# A nanobody against a bacterial carrier domain

The target was a carrier domain-containing protein from bacteria.

Target sequence: MSELQRLRDAFRTALDLPADAPVDDLRYQDNEKWDSLAHMSLVAAIEDEFSVMIDTDDVIGMSSFGEAVRILGKYGVDVK

Starting nanobody: QVQLVESGGGSVQPGGSLRLSCVVSGYISRVRAVGWFRQVPGKGLEWVSGILIRLGLAYYADSVKGRFTISQDNAKNTVYLQMNSLKPEDTAMYYCAALLKGSVTRPFLWYWGKGTQVTVSS

In silico complex, binder last:
Amino acid sequence: MSELQRLRDAFRTALDLPADAPVDDLRYQDNEKWDSLAHMSLVAAIEDEFSVMIDTDDVIGMSSFGEAVRILGKYGVDVK
Amino acid sequence: QVQLVESGGGSVQPGGSLRLSCVVSGYISRVRAVGWFRQVPGKGLEWVSGILIRLGLAYYADSVKGRFTISQDNAKNTVYLQMNSLKPEDTAMYYCAALLKGSVTRPFLWYWGKGTQVTVSS
Repeated sequence: MSELQRLRDAFRTALDLPADAPVDDLRYQDNEKWDSLAHMSLVAAIEDEFSVMIDTDDVIGMSSFGEAVRILGKYGVDVK
Repeated sequence: QVQLVESGGGSVQPGGSLRLSCVVSGYISRVRAVGWFRQVPGKGLEWVSGILIRLGLAYYADSVKGRFTISQDNAKNTVYLQMNSLKPEDTAMYYCAALLKGSVTRPFLWYWGKGTQVTVSS
């Protein structure tokens, strides 16, 4: 399973979305499913899936799927 | 298995304060977050506040932001909810819950305490 697919699945699980839901254009608090509670679950899911420890500023700044891809690159995970 | 025990509930007048405690035991290394939820009879469960344990980063529902503060004491495996400027609308059963890494088919699950009652009335 590609890193991109693993990240999409983490989003779907943490945000309680269907297994085939489009997630690439999601933004924090623009979608009702991605609220503060879901954000905590999402961060936990990403850290465990990719074995990374994301710093506070990056957790706060993870405001979109695209930002999640960029942030993981900082931690050595090449998504796509 | 994780166990959560809430305490600190009670009755208070509007404008008063209470501090809730949530003692977490068992599987502590798997706990990623602790949250507080509340339920008014006849209504659904409402998320109140949560904290990411590793970072100590706190989150709040809009209805309590500025009045409630979540904190942790890792030496005591305890999470606190300081509730100030309490309103009658804050009357509810308050539950703490822990977000743990689960199985392959359920990667993260919330595990719940039994609750502690908070009543705000004249």

Residues are numbered sequentially along each chain, without an antibody numbering scheme. All structures and binding effects here were computed, not measured.

The nanobody sat against a largely helical face of the target. Its framework residues F37 and W47 and its CDR3 residue W110 gathered around target L37, with W47 also reaching S36 and M40. In CDR2, L52 lay against target M40, Y59 covered S36, H39 and M40, L55 met V59, and L57 spanned T56, V59 and I60.

Nearby, binder R54 formed a salt bridge with target E47, rested on M53 and hydrogen-bonded to the backbone of I54. R32 in CDR1 touched target A44 and paired with D48. From CDR3, L99 met target S41, K101 met D48, and F108 covered A44 and A45.

Each mutant was built on and compared with the reference, the best design so far, initially this one.

## R54F

The R54F mutant was predicted to bind far more weakly and could not be placed reliably on the target. Phenylalanine can offer a nonpolar face to target M53, but has neither the charge to pair with E47 nor a side-chain donor for the I54 backbone. Those missing polar links were the likely cost.

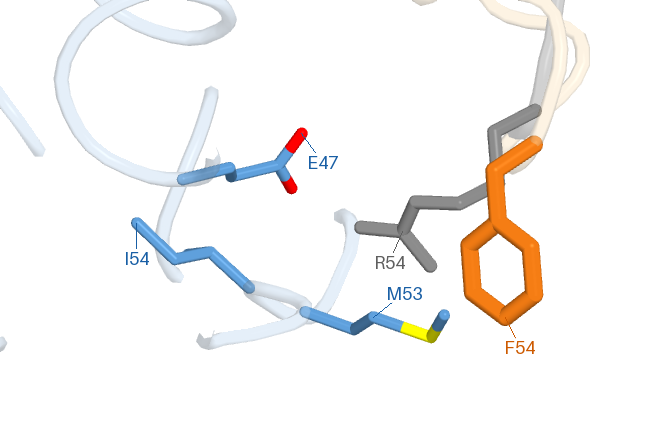
R54F beside target E47, M53 and I54, with the old side chain in gray, the new one in orange and target residues in blue. The close-ups each come from a single predicted structure, whose polar contacts are dashed; the text follows the consensus of the predictions, so the two can differ.

## A33S and Y59F

Together, A33S and Y59F were computed to be unfavorable. S33 in CDR1 grazed target M40, where alanine had made no lasting contact, while F59 kept the tyrosine's contacts with S36, H39 and M40 despite lacking its hydroxyl. Binder R32 gained a salt bridge to target E47, and L99 left S41. Neither edit could be singled out.

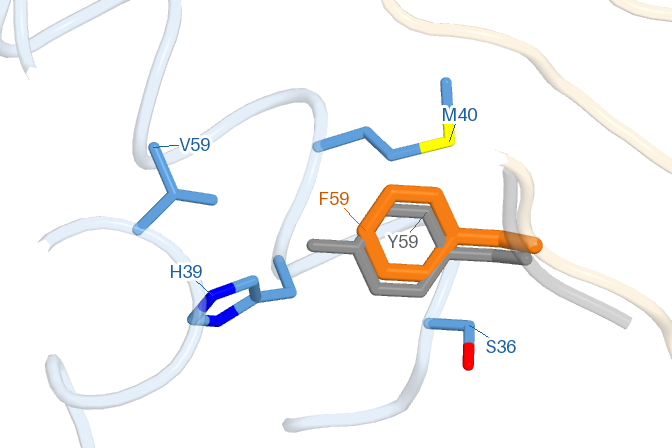
Y59F with target S36, H39, M40 and V59.

## L99P

L99P underperformed severely in silico, leaving the binding pose uncertain. The leucine had rested against target S41. Proline is shorter, restricts the backbone and lacks an amide hydrogen, so it may have disturbed the base of CDR3 as well as that contact.

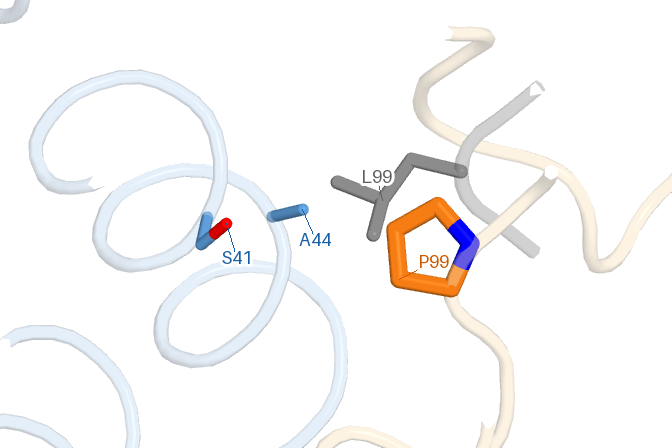
L99P near target S41 and A44.

## G50W and K101Y

With G50W and K101Y, predicted binding was much weaker and no dependable pose emerged. Binder G50 had only brushed target M40, and K101 had lain against D48. Tryptophan might have crowded the interface, and tyrosine removed a positive charge beside an acid; either could have contributed.

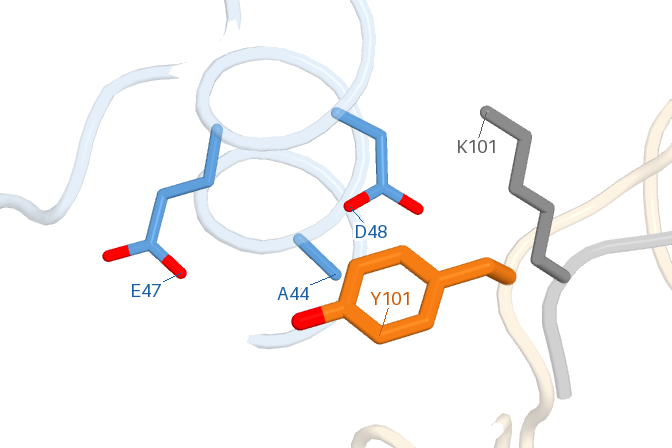
K101Y, laid onto the reference pose, near target A44, E47 and D48.

## I51F and W110I

The combination of I51F and W110I was computed to be strongly unfavorable, and its position on the target was unresolved. Binder I51 had been marginal to target M40, whereas W110 had helped enclose L37. Isoleucine offers less surface for that job, though this pair alone could not assign blame.

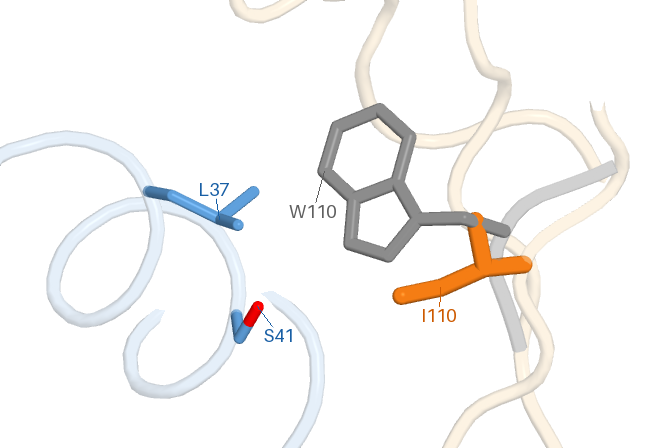
W110I beside target L37 and S41.

## R54H

R54H was predicted to bind more weakly. Histidine kept the contact with target M53, but a hydrogen bond replaced the salt bridge to E47, and the link to the I54 backbone disappeared. Binder L55 gained target D55 while L57 lost T56. The shorter, mostly neutral ring seemed only a partial substitute for arginine.

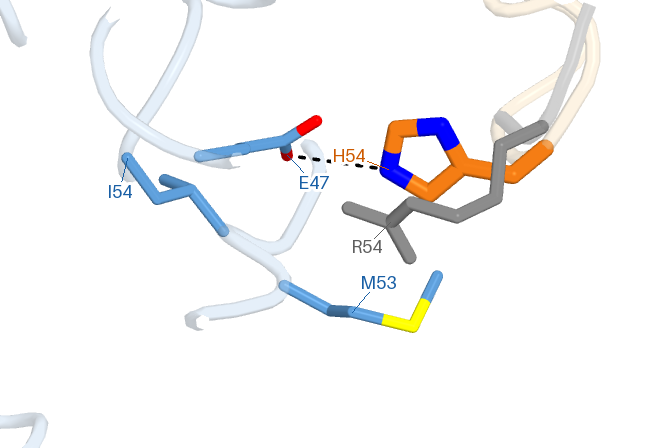
R54H with target E47, M53 and I54.

## L52W and R54F

Pairing L52W with R54F gave a mutant that underperformed badly in silico, without a trustworthy pose. Binder L52 had lain on target M40, and R54 had engaged E47, M53 and I54. Since R54F alone had a similar effect, little could be learned about the tryptophan except that it provided no rescue.

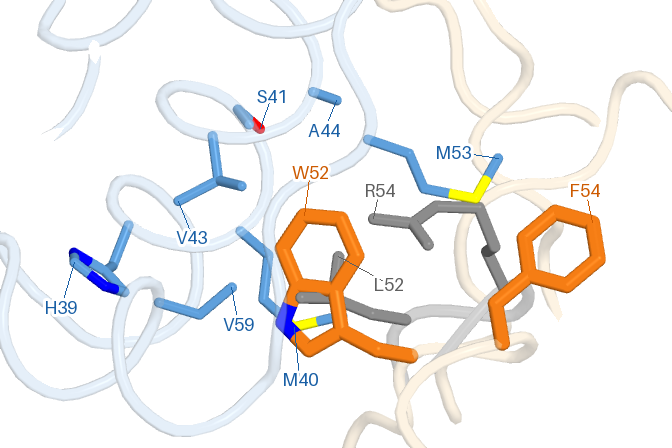
L52W and R54F among target H39, M40, S41, V43, A44, M53 and V59.

## I51F

On its own, I51F was computed to be unfavorable. Both side chains merely skimmed target M40, so contacts did not explain the decline. It was milder than with W110I added, suggesting that the binder's tryptophan had mattered.

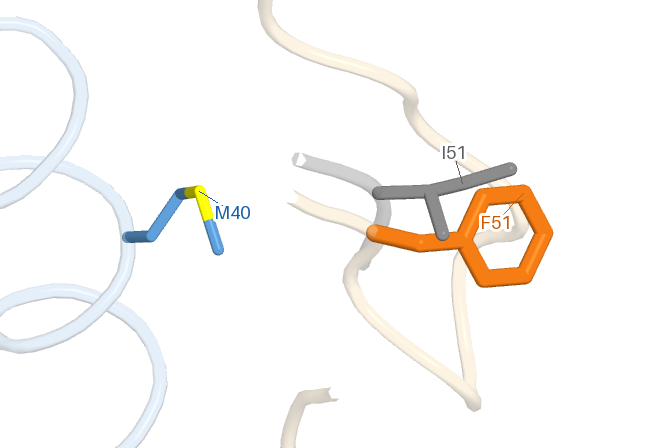
I51F near target M40.

## I51Y and Y59W

The mutant carrying I51Y and Y59W was predicted to bind far more weakly and had no well-defined pose. Both edits added bulk to CDR2, one at the fringe of target M40 and the other where tyrosine had covered S36, H39 and M40. Crowding was plausible, but its source was unclear.

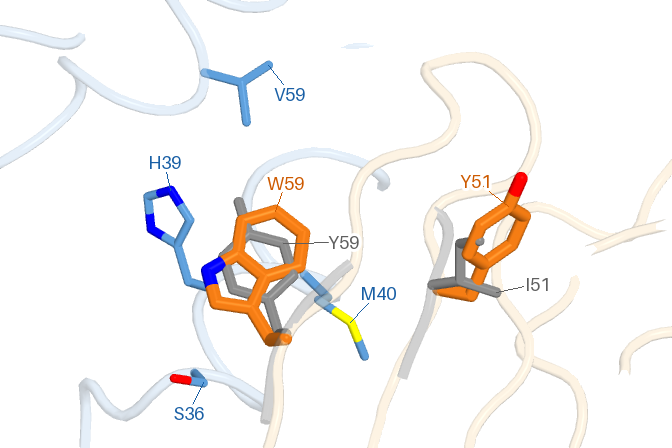
Y59W and I51Y with target S36, H39, M40 and V59.

## G50K and Y59G

G50K with Y59G underperformed by a wide margin in silico, and the complex could not be modelled with assurance. Lysine put a long, charged chain where glycine had just reached the nonpolar target M40. Y59G removed the ring covering S36, H39 and M40. Either change could have been costly.

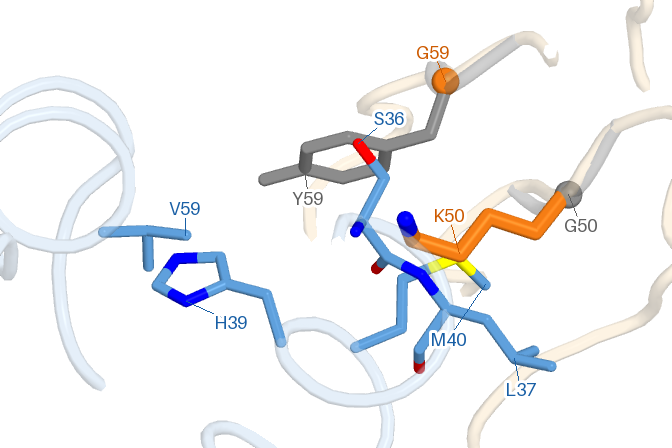
G50K and Y59G, laid onto the reference pose, near target S36, L37, H39, M40 and V59.

## L52V and Y59W

Combined, L52V and Y59W were computed to be highly unfavorable, with no reliable placement. Valine shortened a side chain that had met target M40, while tryptophan enlarged the ring over S36, H39 and M40. Both Y59W mutants had fared poorly, casting suspicion on that edit without isolating it.

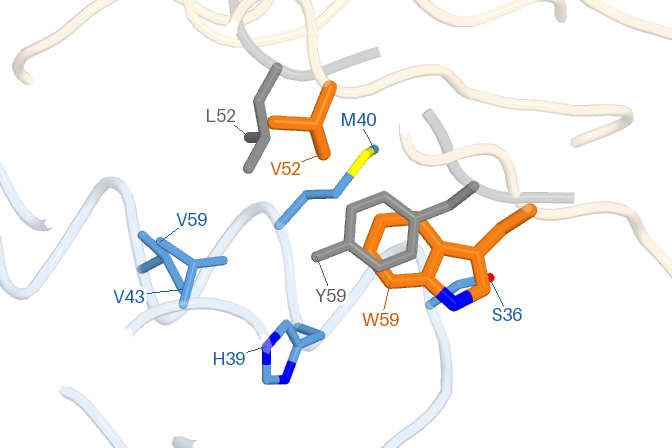
Y59W and L52V with target S36, H39, M40, V43 and V59.

## L100M and S103M

The mutant with L100M and S103M was predicted to bind more tightly and became the reference. Neither CDR3 position held a steady contact with the target before or after. An effect on loop shape was possible, but the contacts offered no explanation, and the credit belonged to the pair.

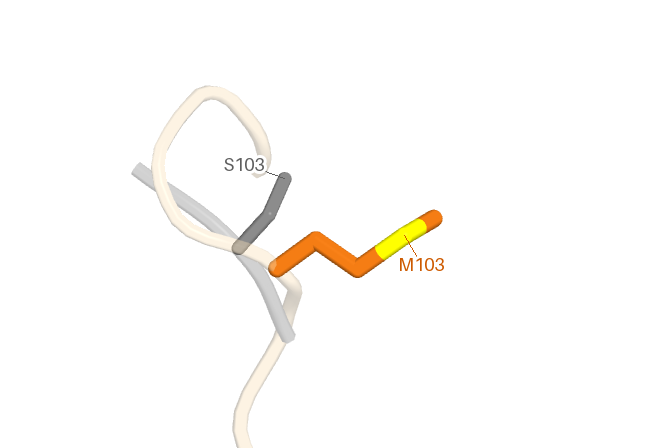
S103M, with no target residue close enough to draw.

## F108D

F108D was computed to be roughly neutral and was not carried forward. In the reference, the phenylalanine had covered target A44, A45 and D48; aspartate made no persistent contact. Binder G102 gained a backbone hydrogen bond to target D48 and T105 met S41, while R32 lost its contact with A44, W47 with M40, and L99 with S41. The new CDR3 contacts may have offset the losses.

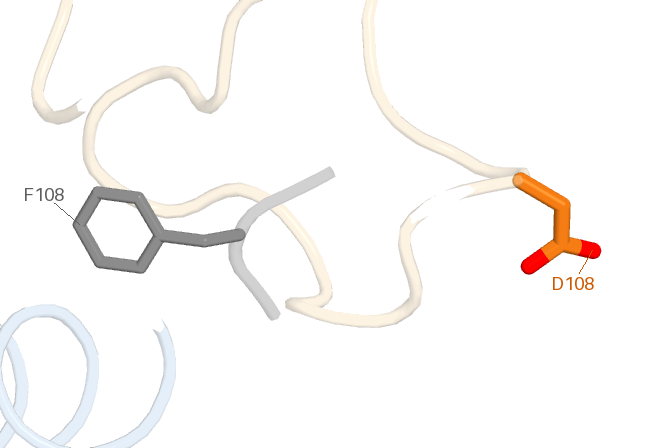
F108D, with the old binder laid onto the new pose and no target residue close enough to draw.

## I28V

I28V outperformed the reference in silico and replaced it. This CDR1 edit trimmed one carbon from a branched side chain. Neither residue engaged the target steadily, leaving the gain unexplained by contacts.

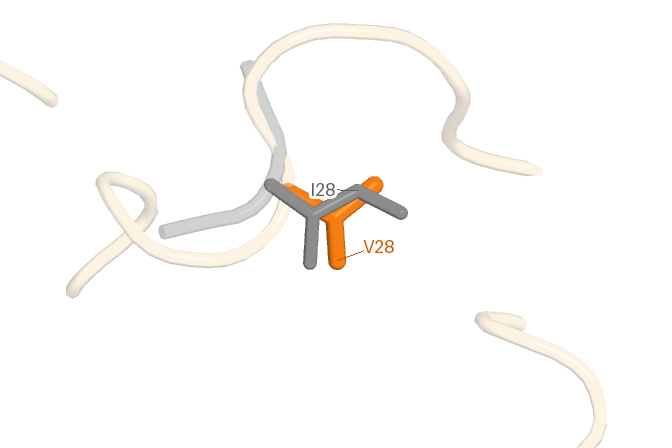
I28V, with no target residue within drawing range.

## L57E

For L57E, predicted binding was far weaker and the pose became uncertain. In the reference, the leucine had nestled against target V59 and I60. Glutamate probably suited this nonpolar patch poorly, because burying its charge would cost hydration without supplying a partner.

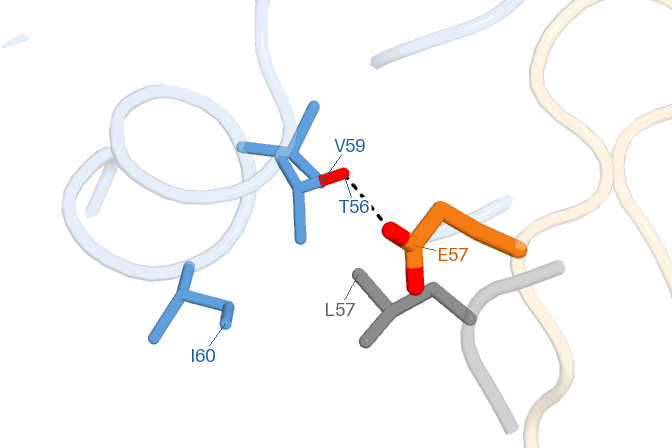
L57E beside target T56, V59 and I60.

## G102N

G102N was computed to be favorable and joined L100M, S103M and I28V in the reference. Like the glycine, the asparagine made no sustained target contact. Elsewhere, binder L57 regained target T56, K101 regained D48, and W110 reached M40. Replacing a flexible glycine may have settled CDR3 into a better fit.

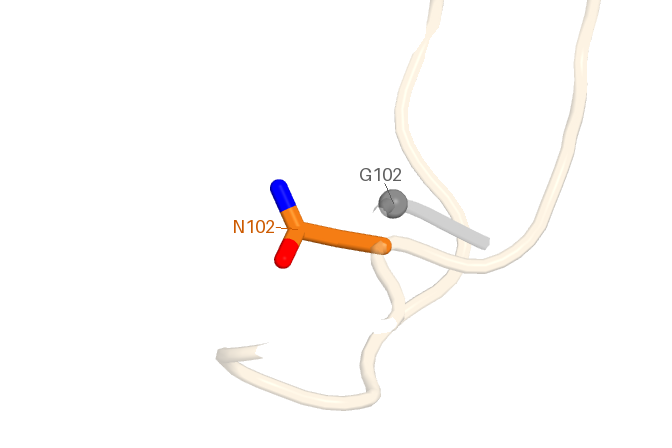
G102N, with no target residue near enough to show.

## I51Y

Alone, I51Y underperformed in silico. Tyrosine, like isoleucine, only grazed target M40. Binder R32 gained a salt bridge to target E47, but L99 lost S41. As with I51F, an aromatic ring added no useful contact and may have shifted the binder's own packing.

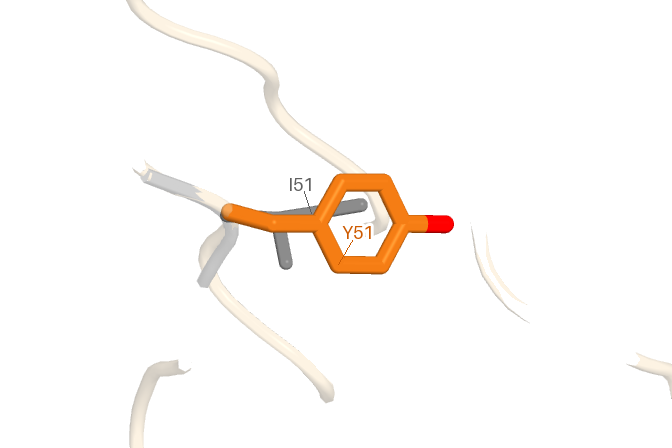
I51Y, with no target residue close enough to draw.

## R54S and L99I

The R54S and L99I mutant was predicted to bind much more weakly, with no credible pose. Serine was presumably too short to reproduce arginine's links to target E47, M53 and I54, while isoleucine changed the branching of the side chain at target S41. The earlier edits at binder position 54 made serine a suspect, but the effects were not separated.

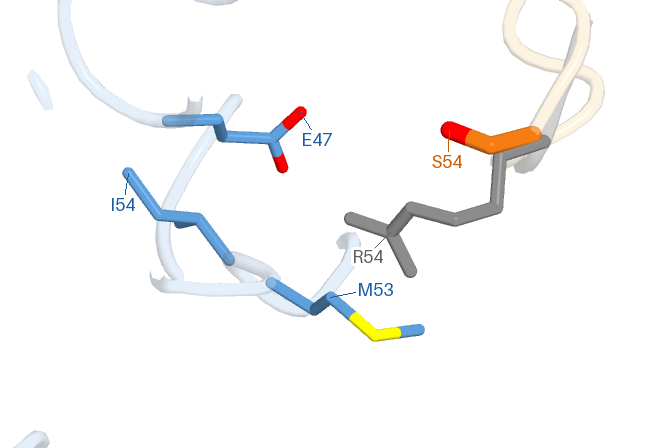
R54S, laid onto the reference pose, near target E47, M53 and I54.

## R54Q

R54Q was computed to be strongly unfavorable. Glutamine kept only a faint touch on target M53, losing both the E47 salt bridge and the I54 backbone bond. Binder R32 paired with E47 instead, evidently without making up the loss. Polarity alone seemed insufficient here.

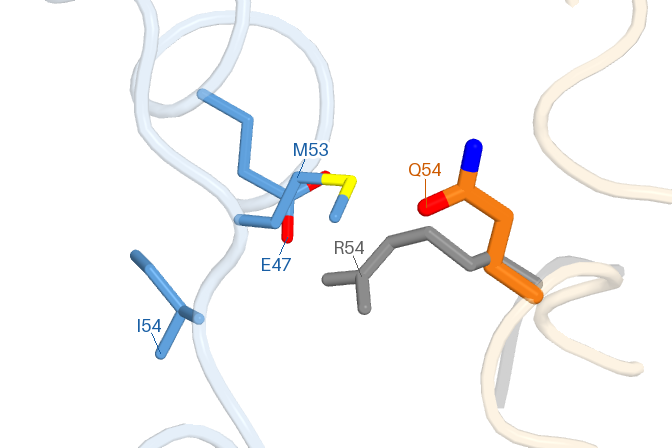
R54Q with target E47, M53 and I54.

## The final design and the target's preferences

The best design carried I28V, L100M, G102N and S103M and was predicted to bind far more tightly than the start, with a confidently modelled interface.

Final sequence: QVQLVESGGGSVQPGGSLRLSCVVSGYVSRVRAVGWFRQVPGKGLEWVSGILIRLGLAYYADSVKGRFTISQDNAKNTVYLQMNSLKPEDTAMYYCAALMKNMVTRPFLWYWGKGTQVTVSS

None of the edited residues contacted the target steadily. The original contacts were all present, and binder K101 now formed a salt bridge with target D48, F108 also reached D48, and W110 reached M40.

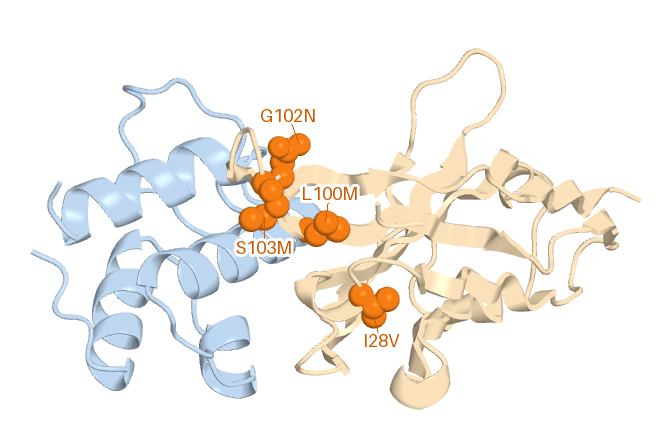
The final complex, with the target in pale blue, the binder in pale orange and side chains differing from the start as orange spheres.

The predictions favored keeping arginine at binder position 54, where its charge, reach and hydrogen-bond donors served target E47, M53 and I54 together. R32 and K101 supplied positive charge at target D48, though neither was tested alone. The nonpolar surface was matched by binder L57 at target V59 and I60, and by F37, W47, L52, Y59 and W110 around L37 and M40. The evidence for L57 was direct; L52, Y59 and W110 were changed only in pairs, and F37 and W47 never. F108 proved replaceable.

The predictions argued against an acid at binder position 57, proline at 99, aromatic rings at 51 and, less certainly, bulk at 50 or tryptophan at 59. They favored preserving the central contacts and refining CDR1 and CDR3 at positions that did not directly grip the target.